Designing a minibinder against a Variovorax pyrophosphokinase

A phenylalanine flanked by prolines sits in a loop of our target, 2-amino-4-hydroxy-6-hydroxymethyldihydropteridine pyrophosphokinase from Variovorax. Its ring offers a greasy foothold in a site that also includes an acidic cluster and an arginine patch.

The target sequence: MSRSPARPAGRPNSGPPRGAPPRRAASGKGAPSKRSAAPVRRGRDEYPTVSAYVGLGANLGDAAATVQEAMTALGALQRTVVTARSSLYRSEPVNAEGPDFVNAVVALRTGLDAEQLLAALQRLEEAAGRERPFPNAPRTLDLDLLMYANTVRNSDTLTLPHPRMRERAFVLKPLAEIAPDKVPAAALARVSGQVVKRIV

The starting binder, 87 residues long: MKLQYPYRFPDAEARRAYKRLLREGREYLRRELAERGYGGLSDAVIVNLIGYAFKRANPATDPEDITEEHVRRAFAALRRMMEKVPR

This is the structural model for those sequences.
């Protein structure tokens, strides 16, 4: 009885295909010893085949700058490209006692799996911002993985799609701007009482 | 998601757990930070720190689905945060 499943590539020689194949030598079809001239699409561009959506939020300091810098940082993630950025949106605190939040949504194409992408988002949250209110304070950027393709997850570390995204205008409005096919009109109507305004 | 909107809690237990997290988290953080010389932070900063601790301790849980177990994990994360702050 073989333990190897009948999965394709049931050869576990190397899970990640290393790019050691001579494709580098052949891909530069006119580049003799100048192999470095061809690999413009290596890394992030070669494998970013999965669509994902990330929600961003901040409400301290220059929250708009924090969110904008986070959008830029998302485009620098390994094997990841930003395919759309929403405008920035402002939501007022319900009890009027805190500063406004600034929110946005970004669409990505990524070669990272969902858990790798989540870990990258967590690292960005920890690195964000310039000012800390005390030594070793965590940064106050909030990044949420909203969707990762049509993947469903229900683990201790990740729930996909995000369980409450369809109940939050600060998610649905920026998402509808860049991916209206993901936001049914009925969902927008259900959140119309939540005050969320585009600002840039 | 952060502690950004009032949530529609599924029952009174979740609402009480959420209120306890905020009330006791504020008390804890204000006391501990003041003891370390960082008193006087705004309530918005304090609430954000509580939300960060909650998310790190309970990454798969939206605050609307909060339980007493999630609160305990969030307080453990708050204590770890304060252990890293020099006196």

That phenylalanine is the target's Phe134, and the binder surrounds it with hydrophobic side chains. Each mutant below carries swaps in the binder and is compared with the reference, the best design so far. All structures and binding effects here come from computation, not experiment.

What does L41F/V45W do? It is predicted to be deleterious. The binder's Leu41, in a loop, rests against the target's Pro133 and Phe134, while Val45 in helix 2 meets the target's Leu60 and Pro133. Aromatic replacements may be too bulky here, but the mutant cannot be placed reliably on the target, so its contacts are unknown.

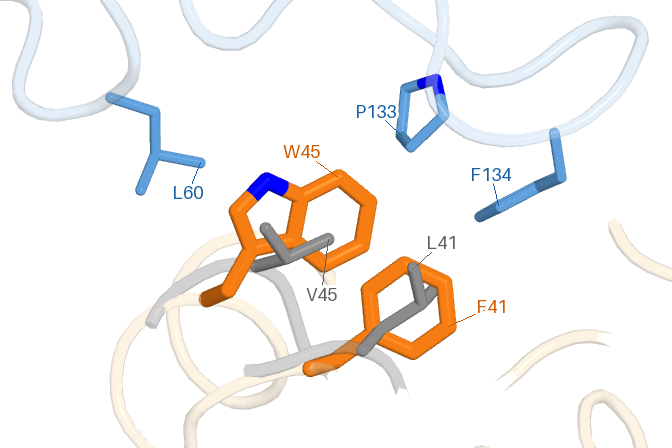
V45W and L41F beside the target's Leu60, Pro133 and Phe134, with old side chains gray, new ones orange and target residues blue. The close-ups each come from a single predicted structure, whose polar contacts are dashed; the description keeps to bonds found in a majority of the models.

How does P6S/P59M fare? It is computed to be unfavorable. The binder's loop prolines, Pro6 and Pro59, lie against the target's Val94 and Thr157 respectively. Proline restricts the backbone, so the swaps might loosen these loops, though there is no dependable model of the mutant complex to check.

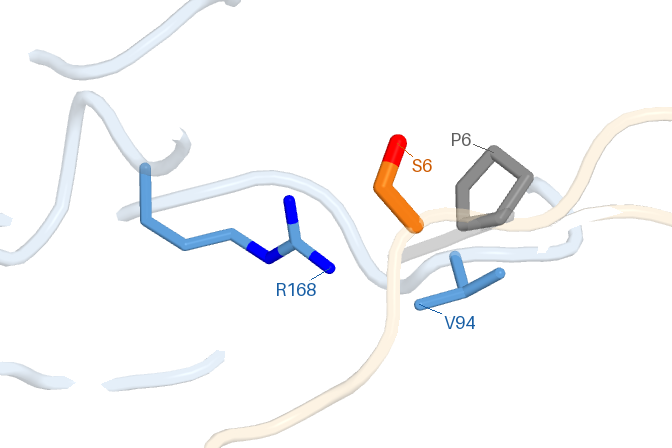
P6S with the target's Val94 and Arg168.

What about Y38L/A60G? This is a predicted loss. The binder's Tyr38 covers the target's Phe134 and Pro135. In another loop, Ala60 nestles against the target's Asp156, Thr157 and Leu158, and its backbone hydrogen-bonds to Thr159. Both swaps remove packing surface, a plausible cost, although the resulting arrangement is uncertain.

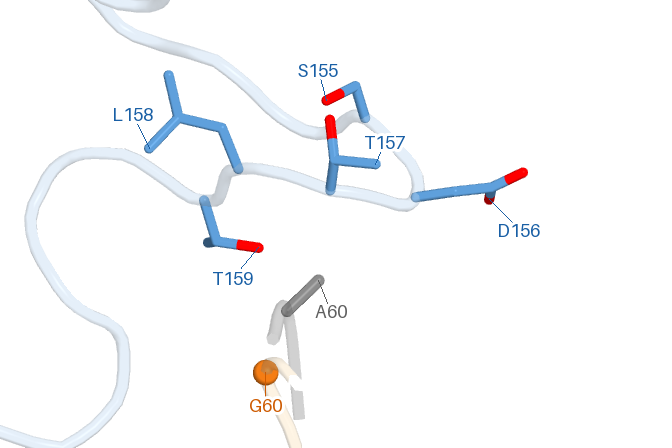
A60G beside the target stretch from Ser155 to Thr159.

Does K2R/P59H change anything? It is predicted to be neutral, and the starting design remains the reference. The binder's Arg2 keeps the backbone hydrogen bond and packing that lysine has with the target's Asp142, but loses touch with Phe101. At binder position 59, histidine trades the target's Thr157 for Leu118. Neither original side chain looks essential.

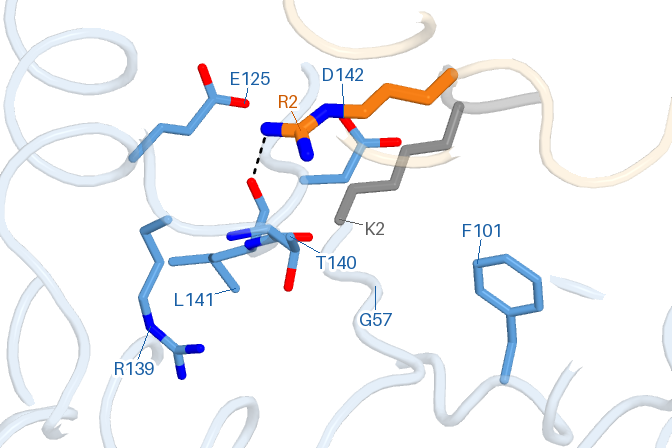
K2R among the target's Gly57, Phe101, Glu125 and Asp142.

What happens with K55H/A60K? The mutant is predicted to bind more weakly. Lys55, in the binder's helix 2, forms salt bridges with the target's Glu125, Asp142 and Asp144 and hydrogen-bonds to the backbone of Leu143. Histidine is shorter and mostly uncharged, while lysine may crowd the space Ala60 occupies. With the new contacts unresolved, either swap could be responsible.

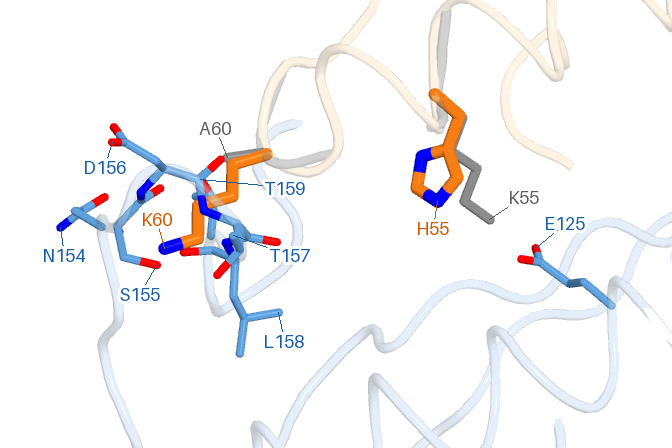
A60K and K55H laid onto the reference pose, near the target's Glu125 and Asn154 through Thr159.

Where does R8H/A60R land? It is inferior by the score, with no trustworthy bound structure. The binder's loop residue Arg8 only grazes the target's Glu167, so it has little contact to lose. Suspicion falls more on the long arginine replacing Ala60 against the target's Asp156 to Thr159, though that swap is not tested alone.

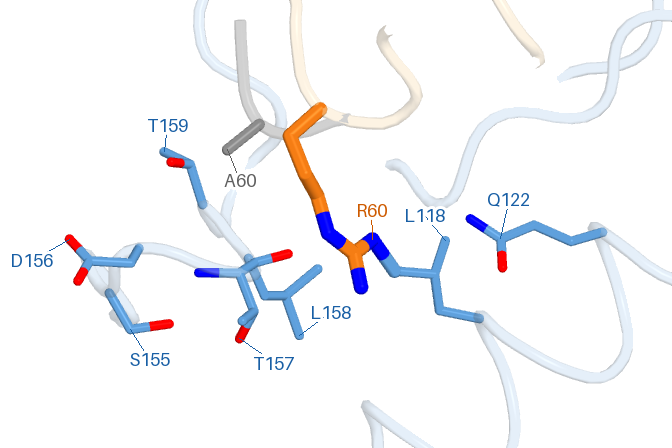
A60R with the target's Leu118, Gln122 and Ser155 through Thr159.

And L49R/P86Y? This pair is computed to be unfavorable. Leu49 in the binder's helix 2 touches the target's Phe134 and Pro138, and Pro86 in its tail meets the target's Pro135. The mutant's placement is unclear, but putting a charge into such a nonpolar patch is probably costly.

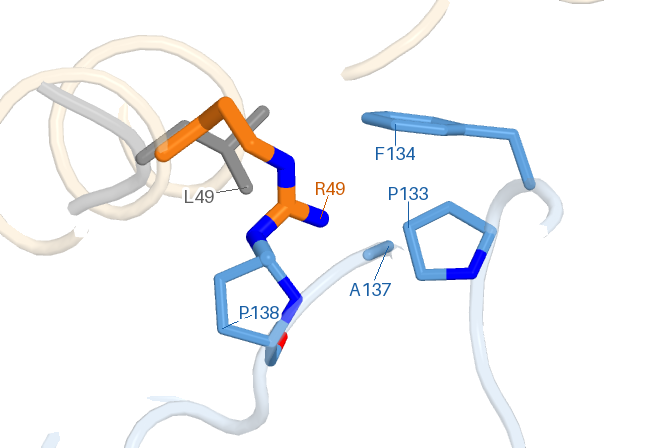
L49R beside the target's Pro133, Phe134, Ala137 and Pro138.

What comes of L41V/K55H? It is predicted to be deleterious, and its geometry is unsettled. Valine has less reach than leucine toward the target's Pro133 and Phe134, and histidine again takes a positive charge away from the acidic cluster. K55H has now lost with different partners, which suggests that the lysine matters.

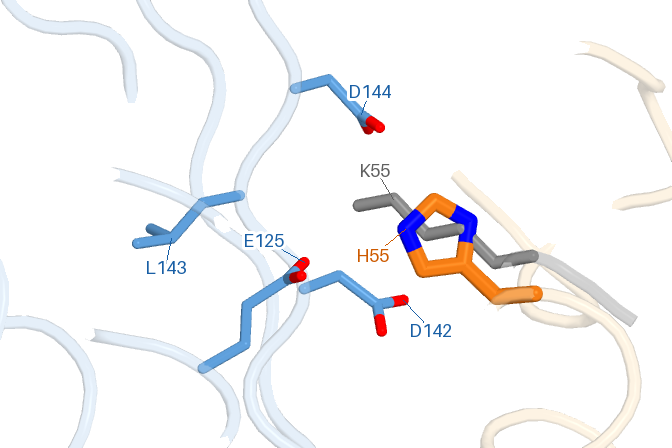
K55H with the target's Glu125, Asp142, Leu143 and Asp144.

How does K2S/P6V compare? It is a predicted loss. The binder's Lys2 lies along the target's Phe101 and Asp142, and its Pro6 meets the target's Val94. Serine offers less surface, and valine stays hydrophobic but lacks proline's rigid ring. The modelled complex is too uncertain to separate these explanations.

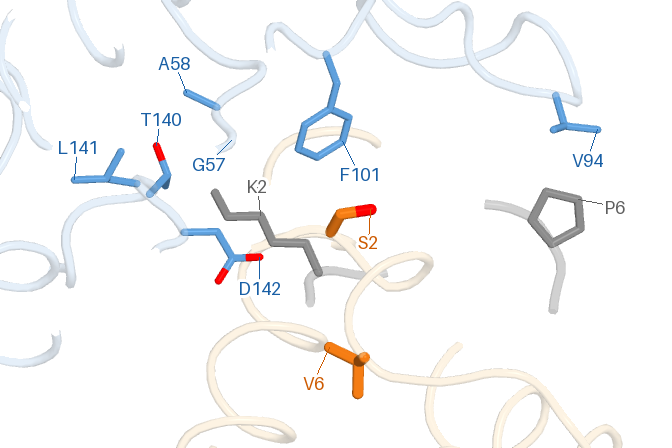
K2S and P6V laid onto the reference pose, with the target's Val94, Phe101 and Asp142.

What is the effect of D62H/E64R? Weaker binding is predicted. The binder's loop residue Asp62 forms a salt bridge with the target's Arg168, and its Glu64 pairs with the target's Arg164 and Arg168. Glu64 also sits near the like-charged target Glu167, but any relief from removing that repulsion is probably outweighed by facing arginines with another arginine. No reliable new contacts emerge.

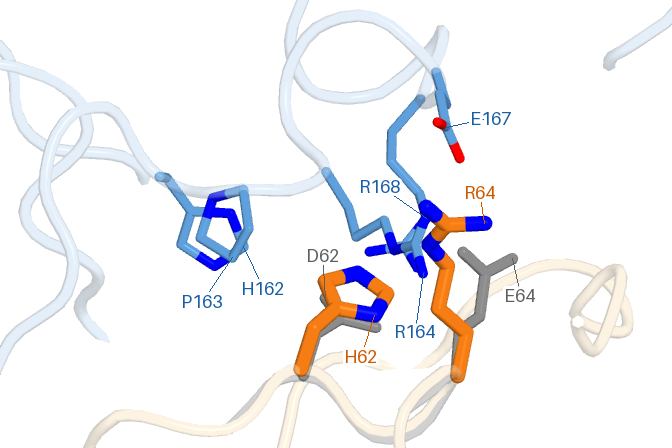
E64R and D62H laid onto the reference pose, near the target's Arg164, Glu167 and Arg168.

What does Y7L/Y52W do? It is predicted to be beneficial and becomes the reference. Trp52 in the binder's helix 2 leans on the target's Pro138 as tyrosine does, and its larger ring may cover the proline better. In the N-terminal loop, Leu7 brushes the target's Arg168, whereas Tyr7 has no steady partner. Elsewhere, binder Met81 gains the target's Phe134 and binder Met1 loses the target's Val171. Neither swap can take the credit alone.

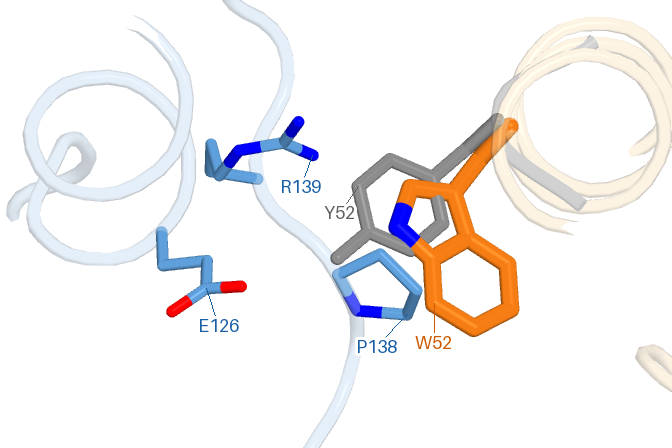
Y52W beside the target's Glu126, Pro138 and Arg139.

How does K2F/L7Y fare? It is a large predicted gain and is carried forward, restoring the original Tyr7. That tyrosine now settles against the target's Arg168. Phe2 only skims the target's Phe101, where the reference's Lys2 contacts both Ala58 and Phe101 of the target, so the new ring's contacts do not explain the result. The N-terminal loop may simply sit better: its Leu3 gains a backbone-to-backbone hydrogen bond with the target's Val94, and its Gln4 gains a hydrogen bond to target Asn103 and contact with target Phe170. The binder's Met81, meanwhile, lets go of Phe134.

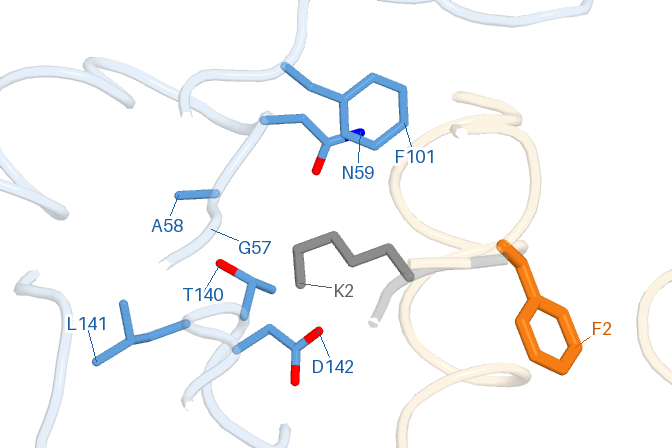
K2F among the target's Ala58, Phe101 and Asp142.

What about L41M/A74V? This mutant is predicted to bind more tightly and takes over as the reference. The binder's Met41 keeps the target's Pro133 but gives up Phe134, which binder Met82 picks up. Position 74 in helix 3 has no steady target contact before or after, and binder Tyr5 loses a hydrogen bond to the backbone of target Glu167. The contacts offer no clear explanation, though flexible methionine or larger valine might adjust the binder's own packing.

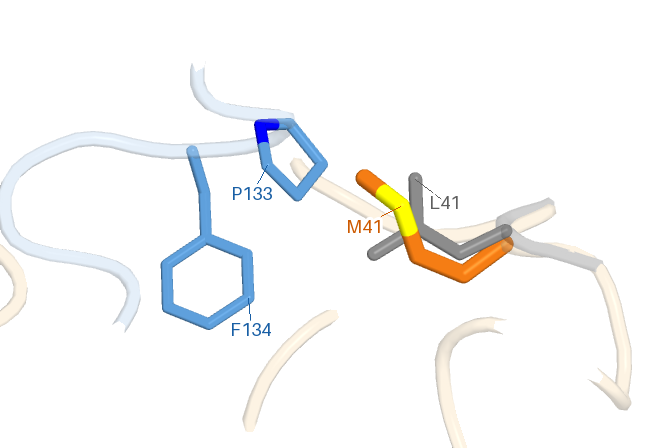
L41M with the target's Pro133 and Phe134.

Where does P6I/M41V land? It is far inferior by the score. Both positions exchange steady packing for glancing contact, binder Ile6 with the target's Val94 and Asn95, and binder Val41 with the target's Pro133 and Phe134. Side chains that branch close to the backbone may fit these loops poorly, in keeping with the earlier mutants containing P6V and L41V.

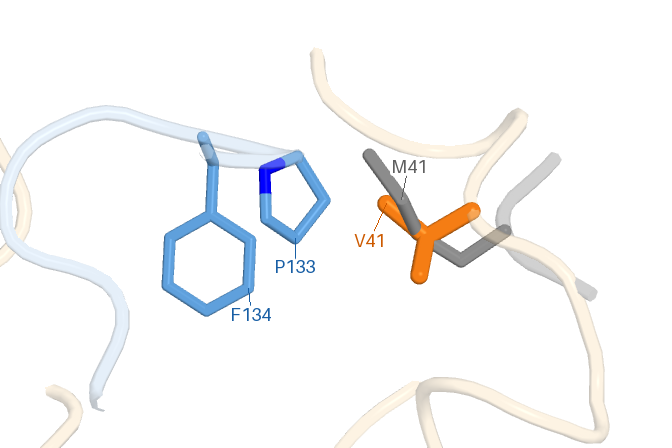
M41V with the target's Pro133 and Phe134.

What happens with K55V/A60R? It is computed to be strongly unfavorable, and no convincing complex forms in the model. Valine cannot reproduce Lys55's salt bridges to the target's Glu125, Asp142 and Asp144, while arginine again puts bulk where the binder's Ala60 approaches the target's Thr159. Both swaps may contribute.

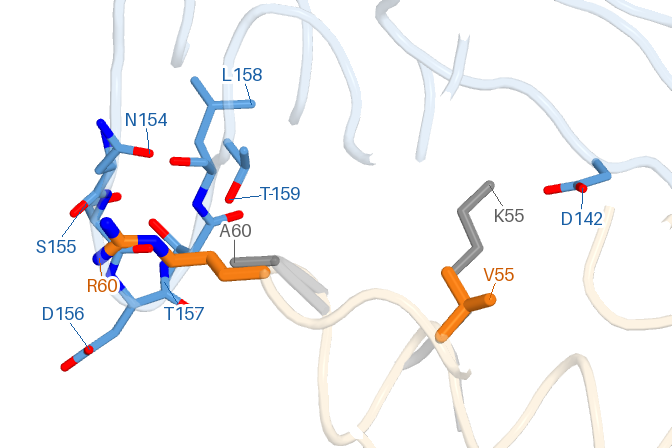
A60R and K55V laid onto the reference pose, near the target's Asp142 and Asn154 through Thr159.

And P6Y/R56L? The result is a large predicted loss. Tyrosine replaces the compact proline against the target's Val94, and leucine cannot make the salt bridge between Arg56, in the binder's helix 2, and the target's Glu126. Poor fit and lost charge pairing are both plausible, but where the new side chains sit is unknown.

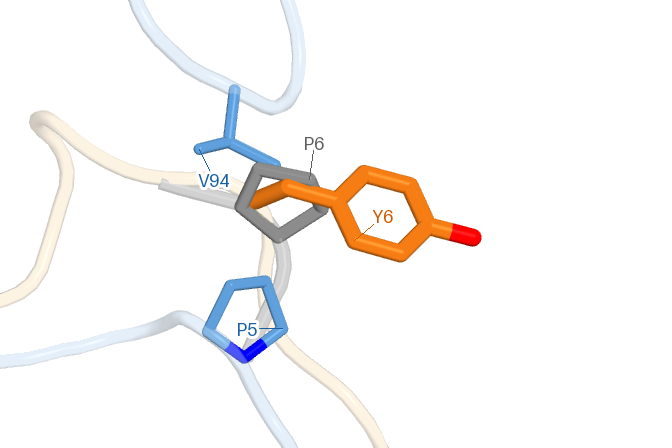
P6Y with the target's Pro5 and Val94.

What does L3S/D62N do? It is predicted to bind far more weakly. The binder's Ser3 loses Leu3's backbone hydrogen bond with the target's Val94 and only brushes Val94 and Phe101. Binder Asn62 still lies against the target's Pro163 and Arg164 but, being uncharged, loses the salt bridge to Arg168. Binder Tyr5 shifts from the target's Gln194 to Phe170 and hydrogen-bonds to Arg168, and binder Met1 gains a backbone hydrogen bond to target Asp142. These additions apparently do not compensate.

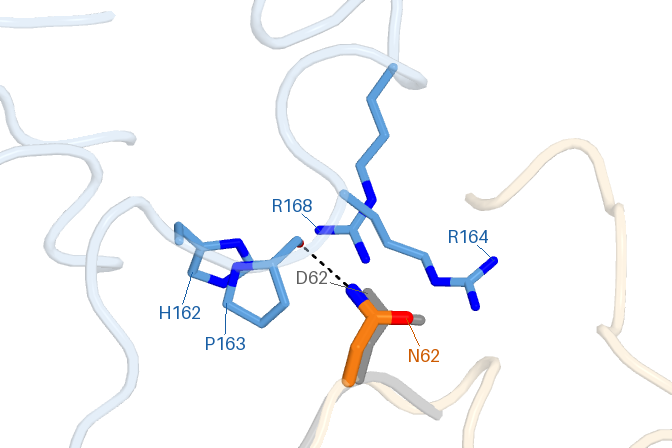
D62N beside the target's His162, Pro163, Arg164 and Arg168.

The best design overall carries K2F/L41M/Y52W/A74V. It is predicted to bind far more tightly than the start, and its interface is modelled with confidence.

Its sequence: MFLQYPYRFPDAEARRAYKRLLREGREYLRRELAERGYGGMSDAVIVNLIGWAFKRANPATDPEDITEEHVRRVFAALRRMMEKVPR

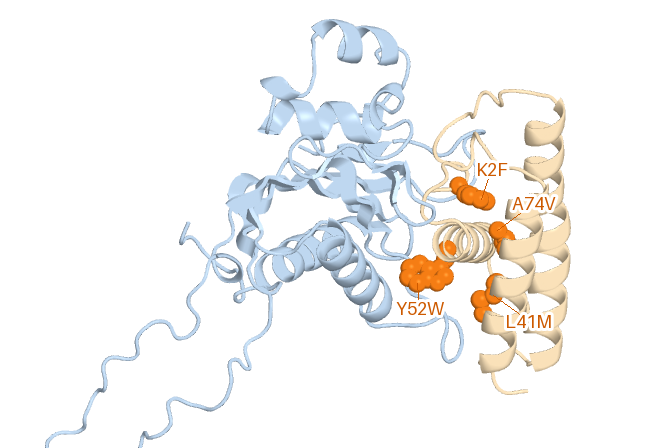
The whole final complex, with the target pale blue, the binder pale orange and side chains that differ from the start as orange spheres.

So what does this target want? Because the swaps come in pairs, preferences at single positions are inferences. The predictions favor a hydrophobic cover for the target loop from Pro133 to Pro138, supplied by binder residues including Tyr38, Val45, Leu49 and Met82, with methionine at 41 and tryptophan at 52. They also favor matched charges: binder Lys55 against the target's Glu125, Asp142 and Asp144, binder Arg56 against target Glu126, and binder Asp62, Glu64 and Asp65 facing the patch formed by target Arg164 and Arg168.

In the binder's loops, the predictions favor a small alanine at 60 and an N-terminus with Phe2 and Tyr7, in which Leu3 and Pro6 hold the target's Val94 while Gln4 hydrogen-bonds to the target's Ser91 and Asn103. They argue against removing or reversing the paired charges, replacing Pro6, and putting glycine or a long basic side chain at 60. Around the target's Phe134, they disfavor a binder with arginine at 49, valine at 41, or bulky aromatics at 41 and 45 together.